Target, the Arp2/3 complex 41 kDa subunit from Euphyllophyta: MAAQAIHQFAECITCHAWSPDHSMIAFCPNTTEVHIYKFFTDKWEKLHVLAKHDQIVSGIDWSRSSNKIVTVSHDRNSYVWTQEGQDWVPTLVILKLNRAALCVHWSPKENKFAVGSGAKSVSICYYEQENNWWISKVIRKKHESSVTSVAWHPNNIHLATTSTDGKCRVFSTIIKGVDTRGPQAGASVDWKFGEQIAQLDLSPTWAFGVRWSPSGKTLAYAGHSSMIYFVDDVEGSPAAQNLALRDLPLRDVDSFCF

Starting nanobody binder, numbered sequentially along its chain: QVQLVESGGGLVQAGDSLRLSCAASGRTSSLYAGGWFRQALGKEREFVAVIILSLGSTYYTDSVKGRFTISRDNAKNTVYLQMNSLKPEDTAVYYCARQPVFRLLSYGVLDAMDYWGQGTQVTVSS

Predicted structure:
């Protein structure tokens, strides 16, 4: 193990996201603001403050390729921030939520993002090219408690969610005119928006994080234990959820941070 | 290592019913989907019905909707196809199949199935 560098940005951080090249970090210091720092040679410098939310910022995600930041807050709103020169310009996205937003993640194609909420619901926001704005659709009445984490399948259509109700679920987020299913031999199942495709009971209680592997064959989740659980598509068995105890091959799984 | 055994095929007359069964052995999970496919002489294998074992959700090709019902008994690791109001065009070899549900996210139903049974002939005479 190499020596660690330690830097304290704030007393408390509610959420964070790294820029794609890891030279910058965006975080909320338990306020209504998002602060962006850049590392120069041997120190961090504050470059930007994203100030639009009215309550604590609860989720941040930094897009991998389009250089956009999405923020969500207990104020039940989202903003998509685009960089114009040296400024970050916010665009309001109406989530159609009646409770706090808790988490947010860009889809792989960055034309959609998903927001988990305390309203037992998930907002799927997509970019409408023709009108140059974001529209949201809500997956309702599928969760019995707060949605704590969301994870996009690499196909840009399917979404895994975890809830404090102790379950992980997989949904279709297909949007007509935005998404296309790839070419497929024979018939395919025609999932509708918001249709639930899979459900598993989590062990031991519930997960605060979920991620898909890069291939989409493996789902990983972590909860209150010191373990990461894996569900493989080859076995598809609940018994495979203990693979982290005896085997930690992160093949098909990105760097996993909860 | 999933092994699938079909049963229940046979020769019947138009309008009759048949029930196909597909018993699975080996490592199985409620995170699988179970499916029925058919291949008529000289045609490509086609999707008939699929069931998500954990949820019980079912999906059918249009030509069998209202006549065929797929179901499961997870305790017996068995998937069934109840075929009612059979027609001569339903004549085919019927195959059961299984796959992990996550493969349905990336592949079409035919391409996604990993495990196949040997097939059972269903013949419907006029």
């Amino acid at each position: 193990m190499a020596a660690q560098a330690i830097h304290q940005f704030a007393e408390c951080i509610t959420c964070h996201a790294w820029s794609p090249d890891h030279s910058m970090i965006a975080f909320c210091p338990n306020t209504t603001e998002v602060h962006i720092y850049k590392f120069f040679t041997d120190k961090w410098e504050k470059l930007h403050v994203l100030a639009k939310h009215d309550q604590i910022v609860s989720g941040i995600d930094w897009s991998r390729s389009s250089n956009k930041i999405v923020t969500v807050s207990h104020d039940r709103n989202s903003y998509v921030w685009t960089q114009e020169g040296q400024d970050w310009v916010p665009t309001l996205v109406i989530l159609k939520l009646n409770r706090a937003a808790l988490c947010v993640h860009w889809s792989p194609k960055e034309n959609k993002f998903a927001v988990g909420s305390g309203a037992k619901s998930v907002s799927i926001c997509y970019y409408e090219q023709e009108n140059n704005w974001w529209i949201s659709k809500v997956i309702r009445k599928k969760h019995e408690s707060s949605v704590t984490s969301v994870a996009w399948h690499p196909n840009n259509i399917h979404l895994a969610t975890t809830s404090t109700d102790g379950k992980c679920r997989v949904f279709s987020t297909i949007i007509k005119g935005v998404d296309t299913r790839g070419p497929q031999a024979g018939a395919s199942v025609d999932w509708k928006f918001g249709e639930q495709i899979a459900q598993l009971d989590l062990s031991p209680t519930w997960a605060f994080g979920v991620r898909w592997s890069p291939s989409g064959k493996t789902l990983a989740y972590a909860g209150h234990s010191s373990m990461i659980y894996f569900v493989d598509d080859v076995e598809g068995s609940p018994a495979a959820q203990n693979l982290a105890l005896r085997d930690l091959p992160l093949r098909d799984v990105d760097s996993f941070c909860f | 290592q999933v092994q699938l055994v079909e049963s229940g095929g046979g020769l019947v007359q138009a309008g009759d019913s048949l029930r196909l069964s597909c018993a699975a052995s080996g490592r199985t999970s409620s995170l699988y989907a179970g499916g029925w496919f058919r291949q008529a002489l000289g045609k490509e294998r086609e999707f008939v019905a699929v069931i998500i074992l954990s949820l019980g959700s079912t999906y059918y090709t249009d030509s069998v909707k209202g006549r065929f019902t797929i179901s499961r008994d997870n305790a017996k690791n068995t998937v069934y196809l109840q075929m009612n109001s059979l027609k001569p065009e339903d004549t085919a070899v019927y195959y059961c199949a299984r796959q992990p549900v996550f493969r349905l996210l990336s592949y079409g139903v035919l391409d996604a199935m990993d495990y196949w049974g040997q097939g059972t002939q269903v013949t419907v005479s006029s």

All structures and binding effects described here are computed predictions, not measurements.

## Candidate 1

What is the predicted effect of the binder mutations Leu55Ile, Pro100Ser and Leu110Ile on binding? Strongly negative.

In the parent sequence, CDR2's Leu55 lies along target residues Gln196 to Gln199. In CDR3, Pro100 meets target Asp233 and Val234, while Leu110 only grazes the surface. Isoleucine branches nearer the backbone and may fit poorly at 55, but the candidate cannot be placed reliably, leaving the cause open.

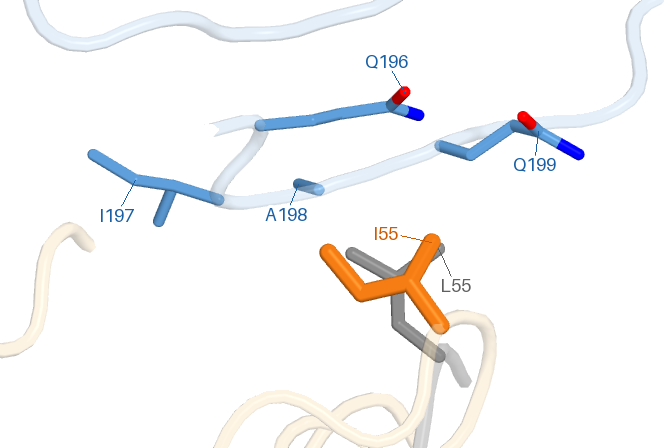
Leu55Ile, with the old side chain in gray, the new in orange and target Gln196 to Gln199 in blue. The close-ups each come from a single predicted structure, whose polar contacts are dashed; a bond that most other predictions lack is treated as absent in the text.

## Candidate 2

Is predicted binding gained or reduced with Ser29Thr, Ile52Thr and Leu55Phe? Greatly reduced.

CDR1's Ser29 originally hydrogen-bonds to the target's Gly236 backbone, and CDR2's Ile52 rests against target Trp191. Threonine offers that ring less hydrophobic surface, and phenylalanine may crowd the strand beside Leu55. No dependable binding arrangement emerges to test either idea.

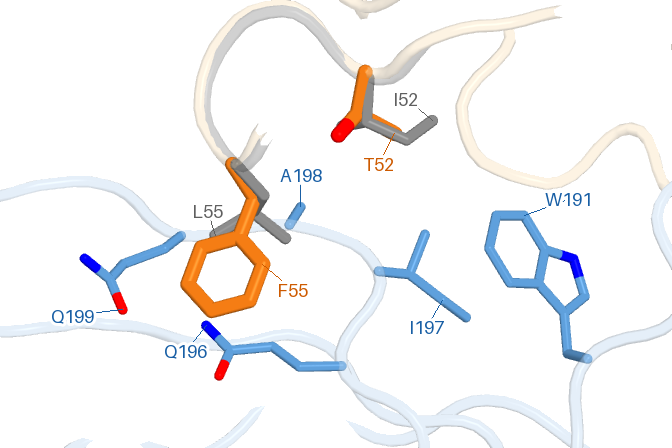
Leu55Phe and Ile52Thr, overlaid on the parent's pose near target Trp191 and Gln196 to Gln199.

## Candidate 3

True or false: with Ser106Lys and Gly108Leu, predicted binding stays about the same? False; it is far worse.

These small CDR3 residues brush the target, Ser106 at His153 and Gly108 around Ala187. Longer side chains may not fit, or the loop may need glycine's flexibility, but the candidate's position on the target is uncertain.

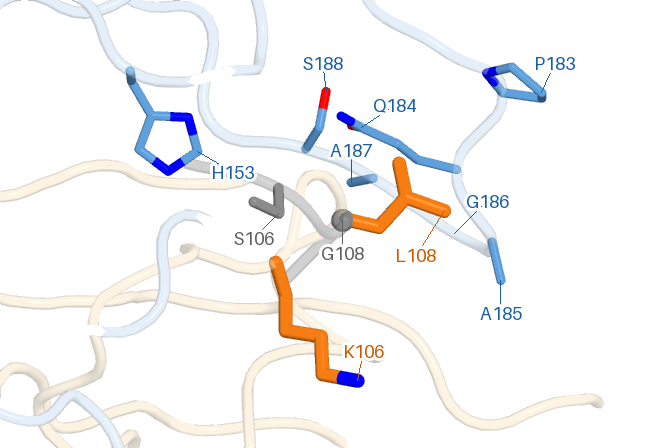
Ser106Lys and Gly108Leu, overlaid on the parent's pose near target His153 and Pro183 to Ser188.

## Candidate 4

Do Leu55Tyr, Pro100Lys and Leu105His raise, lower or preserve predicted binding? They lower it sharply.

CDR3's Leu105 normally nestles among target His153, His158, Ile197 and Trp212, where a more polar histidine plausibly fits badly. However, the other mutations also replace contacting residues, and no convincing complex is available to separate their effects.

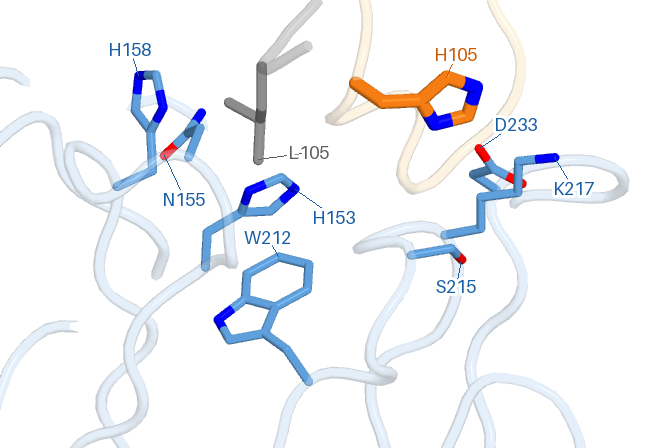
Leu105His, overlaid on the parent's pose near target His153, Asn155, His158 and Trp212.

## Candidate 5

Would you expect Leu31Asn, Ser54Asn and Phe102Leu to improve, impair or maintain binding? They are predicted to improve it.

In CDR1, Asn31 keeps leucine's contacts with target Leu200 and Gly236 and adds a hydrogen bond to the latter's backbone. In CDR2, Asn54 bonds to the backbone of target Gln199, which serine only brushed. CDR3's Leu102 stays against target Trp212, Val231 and Asp233, trading Leu219 for Asp232.

Amides pairing with exposed backbone may outweigh the losses, which include binder Arg27's salt bridge to target Glu235. This becomes the parent sequence.

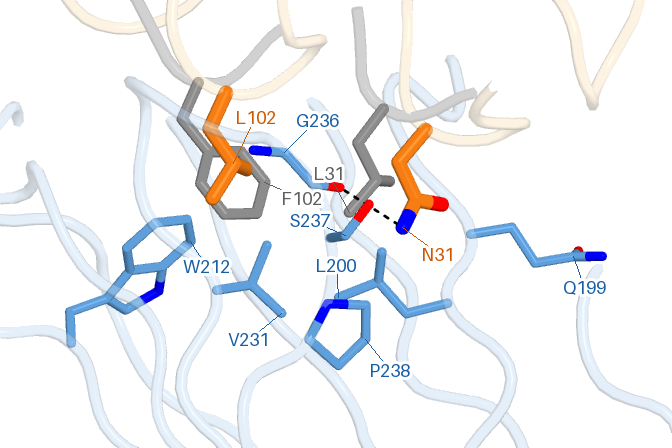
Phe102Leu and Leu31Asn beside target Leu200, Trp212, Val231 and Gly236.

## Candidate 6

Does predicted binding get worse or better with Ile52Trp, Pro100Asn and Ser106Asn? Much worse.

In the parent sequence, Ile52 skims target Ile197, Pro100 contacts target Asp233, Val234 and Gly236, and Ser106 makes only glancing contact. Bulky tryptophan could obstruct the interface, although without a reliable complex this remains conjecture.

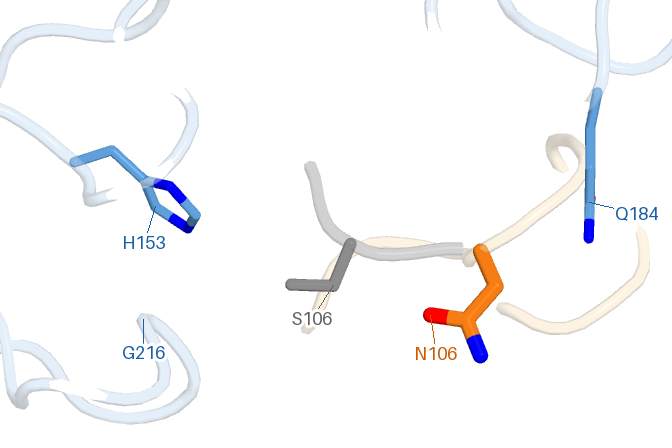
Ser106Asn, overlaid on the parent's pose near target His153, Gln184 and Gly216.

## Candidate 7

What effect do Tyr107Arg and Gly108Val have on modelled binding? A strongly negative one.

Tyr107 lies near target Lys217, which could repel arginine, and Gly108's backbone hydrogen-bonds to target Gln184. Again a candidate lacking this glycine finds no clear placement, suggesting that side chains there are unwelcome, though neither case isolates the substitution.

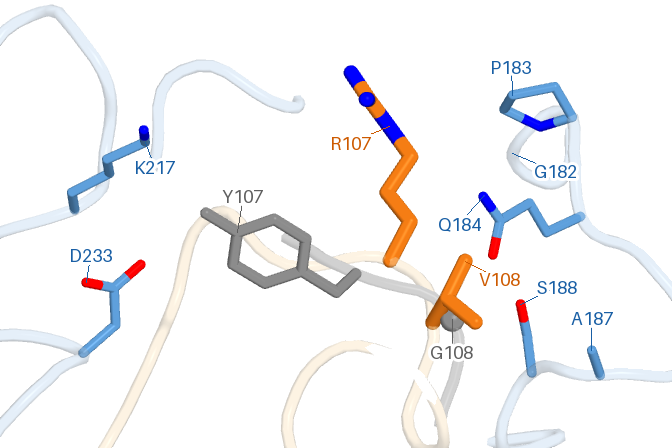
Tyr107Arg and Gly108Val, overlaid on the parent's pose near target Gln184, Lys217 and Asp233.

## Candidate 8

Is it true that Leu105Trp, Ser106Tyr and Asp114Ile leave predicted binding about equal? No; it is worse.

Trp105 keeps most of leucine's target neighbours, exchanging Val170 for Trp191. Tyr106 gains hydrogen bonds to target His153 and the Gly216 and Lys217 backbones, while position 114 remains peripheral. Elsewhere, binder Tyr59 loses target Trp191, and binder Val109 loses target Ser188. The larger rings may displace their neighbours, but the contacts do not clearly explain the decline.

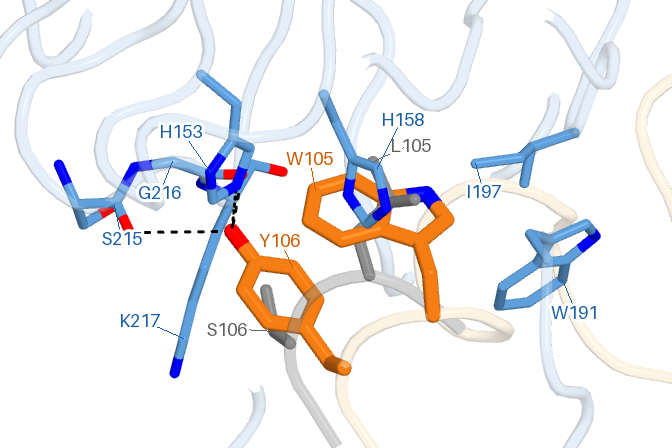
Leu105Trp and Ser106Tyr beside target His153, His158, Trp191, Gly216 and Lys217.

## Candidate 9

Is binding gained or reduced with Gln99Gly and Ser106Asn? Gained, the prediction says.

Asn106 hydrogen-bonds to target His153 and the Gly216 backbone, which the shorter serine scarcely reached. CDR3 position 99 has no lasting target contact before or after, so glycine might act through loop shape. Ser106Asn also appeared in candidate 6, so its companions evidently matter. Both mutations enter the parent sequence.

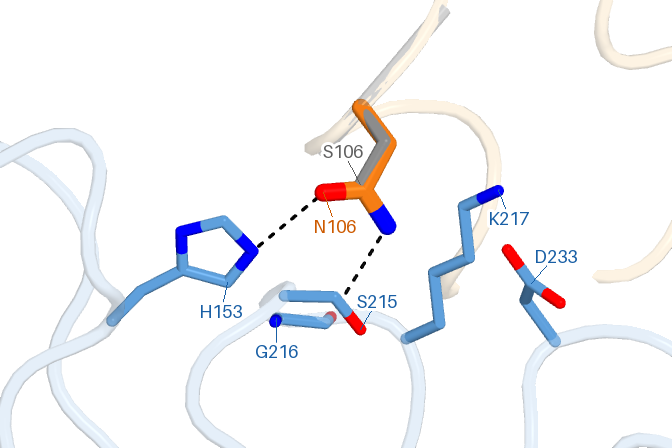
Ser106Asn beside target His153, Ser215, Gly216 and Lys217.

## Candidate 10

Do Tyr59Arg, Val101Ile and Arg103Pro raise, lower or preserve computed binding? They lower it substantially.

In CDR2, Arg59 retains tyrosine's contacts with target Val189 and Trp191 and bonds to the Asp190 backbone, but brings positive charge near target Lys192. Ile101, like valine, touches target Ile197. Pro103 loses arginine's hydrogen bond to the target's Asp233 backbone, and neighbouring Leu104 leaves target Trp191. Repulsion and a distorted CDR3 may both contribute.

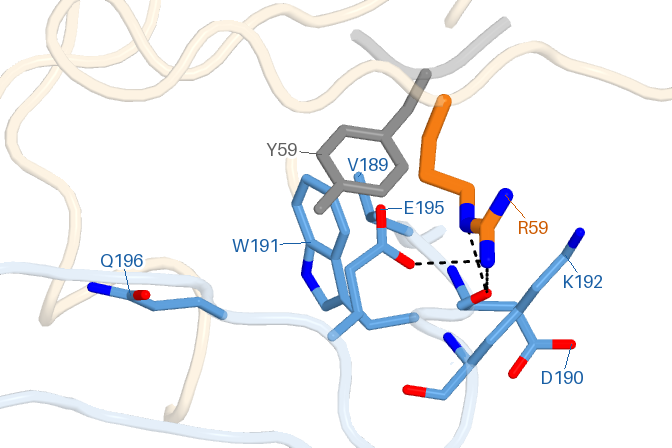
Tyr59Arg beside target Val189, Asp190, Trp191 and Lys192.

## Candidate 11

Are Tyr32Ser, Pro100Asn and Asp111Glu likely to improve, impair or maintain binding? Improvement is predicted.

CDR1's compact Ser32 hydrogen-bonds to target Glu235, which tyrosine was only grazing. Asn100 keeps target Asp233 and adds Val234, while Glu111 loses aspartate's faint contact with target Ala185. Binder Ile52 and Leu105 also gain hydrophobic contacts, perhaps helping offset hydrogen bonds lost elsewhere in CDR1. Proline is therefore dispensable at 100 in this setting, and all three mutations join the parent sequence.

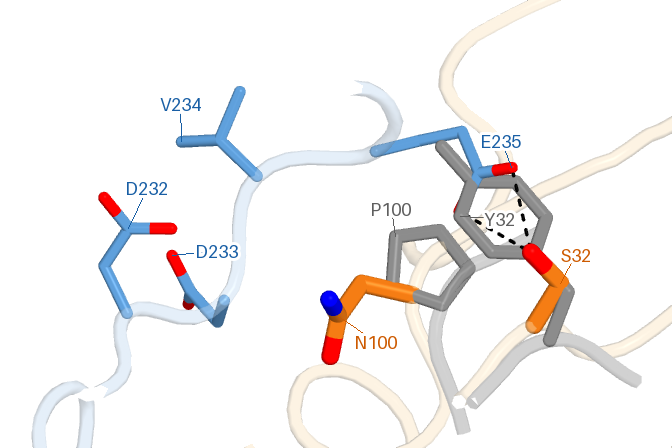
Pro100Asn and Tyr32Ser beside target Asp232 to Glu235.

## Candidate 12

Would you say binding gets worse or better with Ser29Trp and Arg103Glu? Far worse, by prediction.

Trp29 lies against target Glu235 and Gly236 but makes fewer hydrogen bonds than serine did. Glu103 replaces a salt bridge to target Asp233 with neighbouring negative charges. Repulsion at this acidic loop is a plausible cause, alongside lost contacts from binder Ser32 and Ile52.

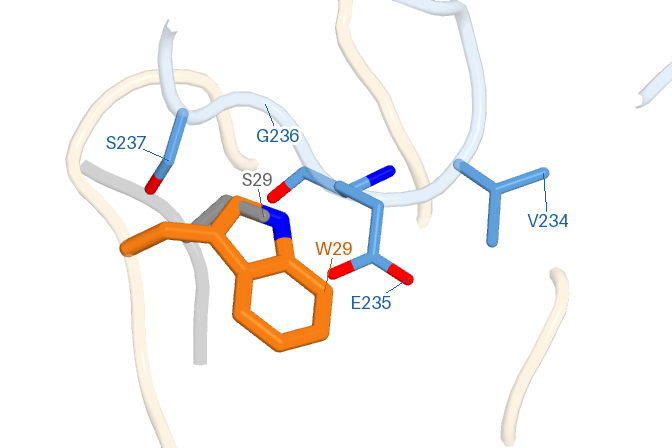
Ser29Trp beside target Val234 to Ser237.

## Candidate 13

How do Arg27Lys, Leu102Tyr and Leu104Val affect expected binding? Very negatively.

In the parent sequence, Arg27 bonds to the target's Gly236 backbone, Leu102 meets target Trp212 and Asp233, and Leu104 leans on target Trp191. Lysine and valine may fall short of their partners. Phenylalanine was accommodated at 102, so tyrosine's hydroxyl is more suspect than its ring, but the modelled arrangement is too uncertain to tell.

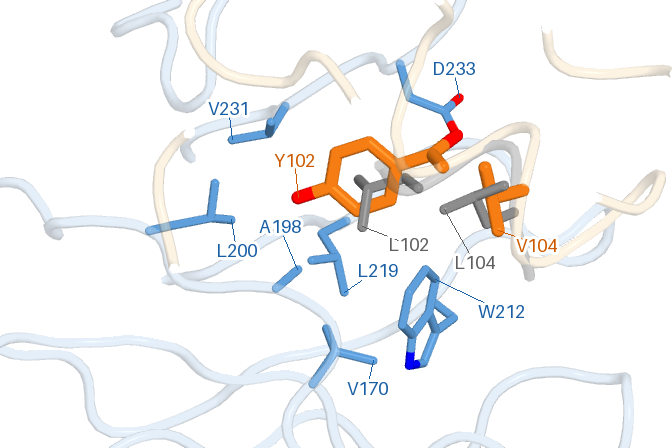
Leu102Tyr and Leu104Val, with target Leu200, Trp212, Leu219, Val231 and Asp233.

## Candidate 14

True or false: Ser29Asn, Leu105Ser and Val109Met roughly preserve predicted binding? False; it falls steeply.

Of leucine's target partners, Ser105 retains only His158, probably leaving the pocket underfilled. Asn29 loses serine's hydrogen bonds to target Glu235 and Gly236. Met109 reaches target Val189 but gives up valine's backbone pairing with target Ala187. Any of these losses could matter.

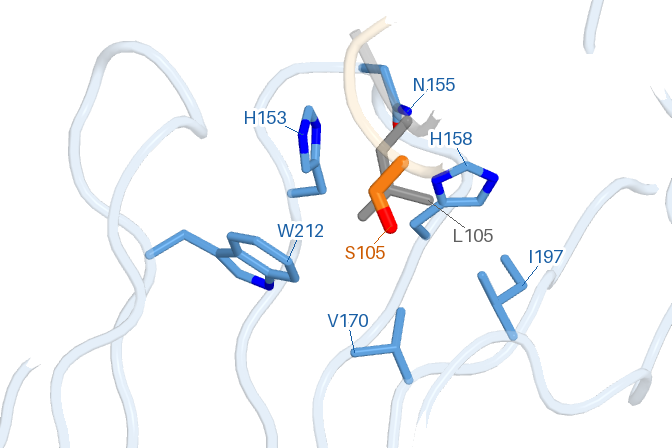
Leu105Ser beside target His153, His158, Val170, Ile197 and Trp212.

## What the target wants

Candidate 11 is the best design, with far better predicted binding than the start: QVQLVESGGGLVQAGDSLRLSCAASGRTSSNSAGGWFRQALGKEREFVAVIILNLGSTYYTDSVKGRFTISRDNAKNTVYLQMNSLKPEDTAVYYCARGNVLRLLNYGVLEAMDYWGQGTQVTVSS

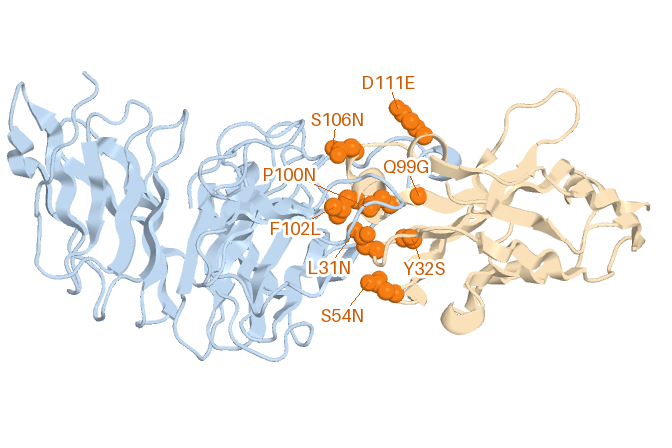
The final complex, with the target pale blue, the binder pale orange and side chains changed from the start as orange spheres.

The predictions favor a hydrophobic centre of medium-sized binder side chains: Leu105 in the target pocket formed by His153, His158, Val170, Ile197 and Trp212, Leu102 against target Trp212, and Leu55 along target Gln196 to Gln199. Binder Ile52, Leu104 and the aromatic Tyr59 cover target Trp191.

Around this centre, they favor compact hydrogen-bonding residues: Ser29 and Ser32 at target Glu235, Asn54 at the target's Gln199 backbone, and Asn106 at target His153 and Gly216. Binder Arg103 supplies a positive charge opposite target Asp233.

They disfavor like charges near target Asp233 or Lys192, polar or oversized replacements for binder Leu105, and added bulk at binder positions 29, 52, 55 and 108. Because every candidate combines mutations, these preferences for individual positions remain inferences.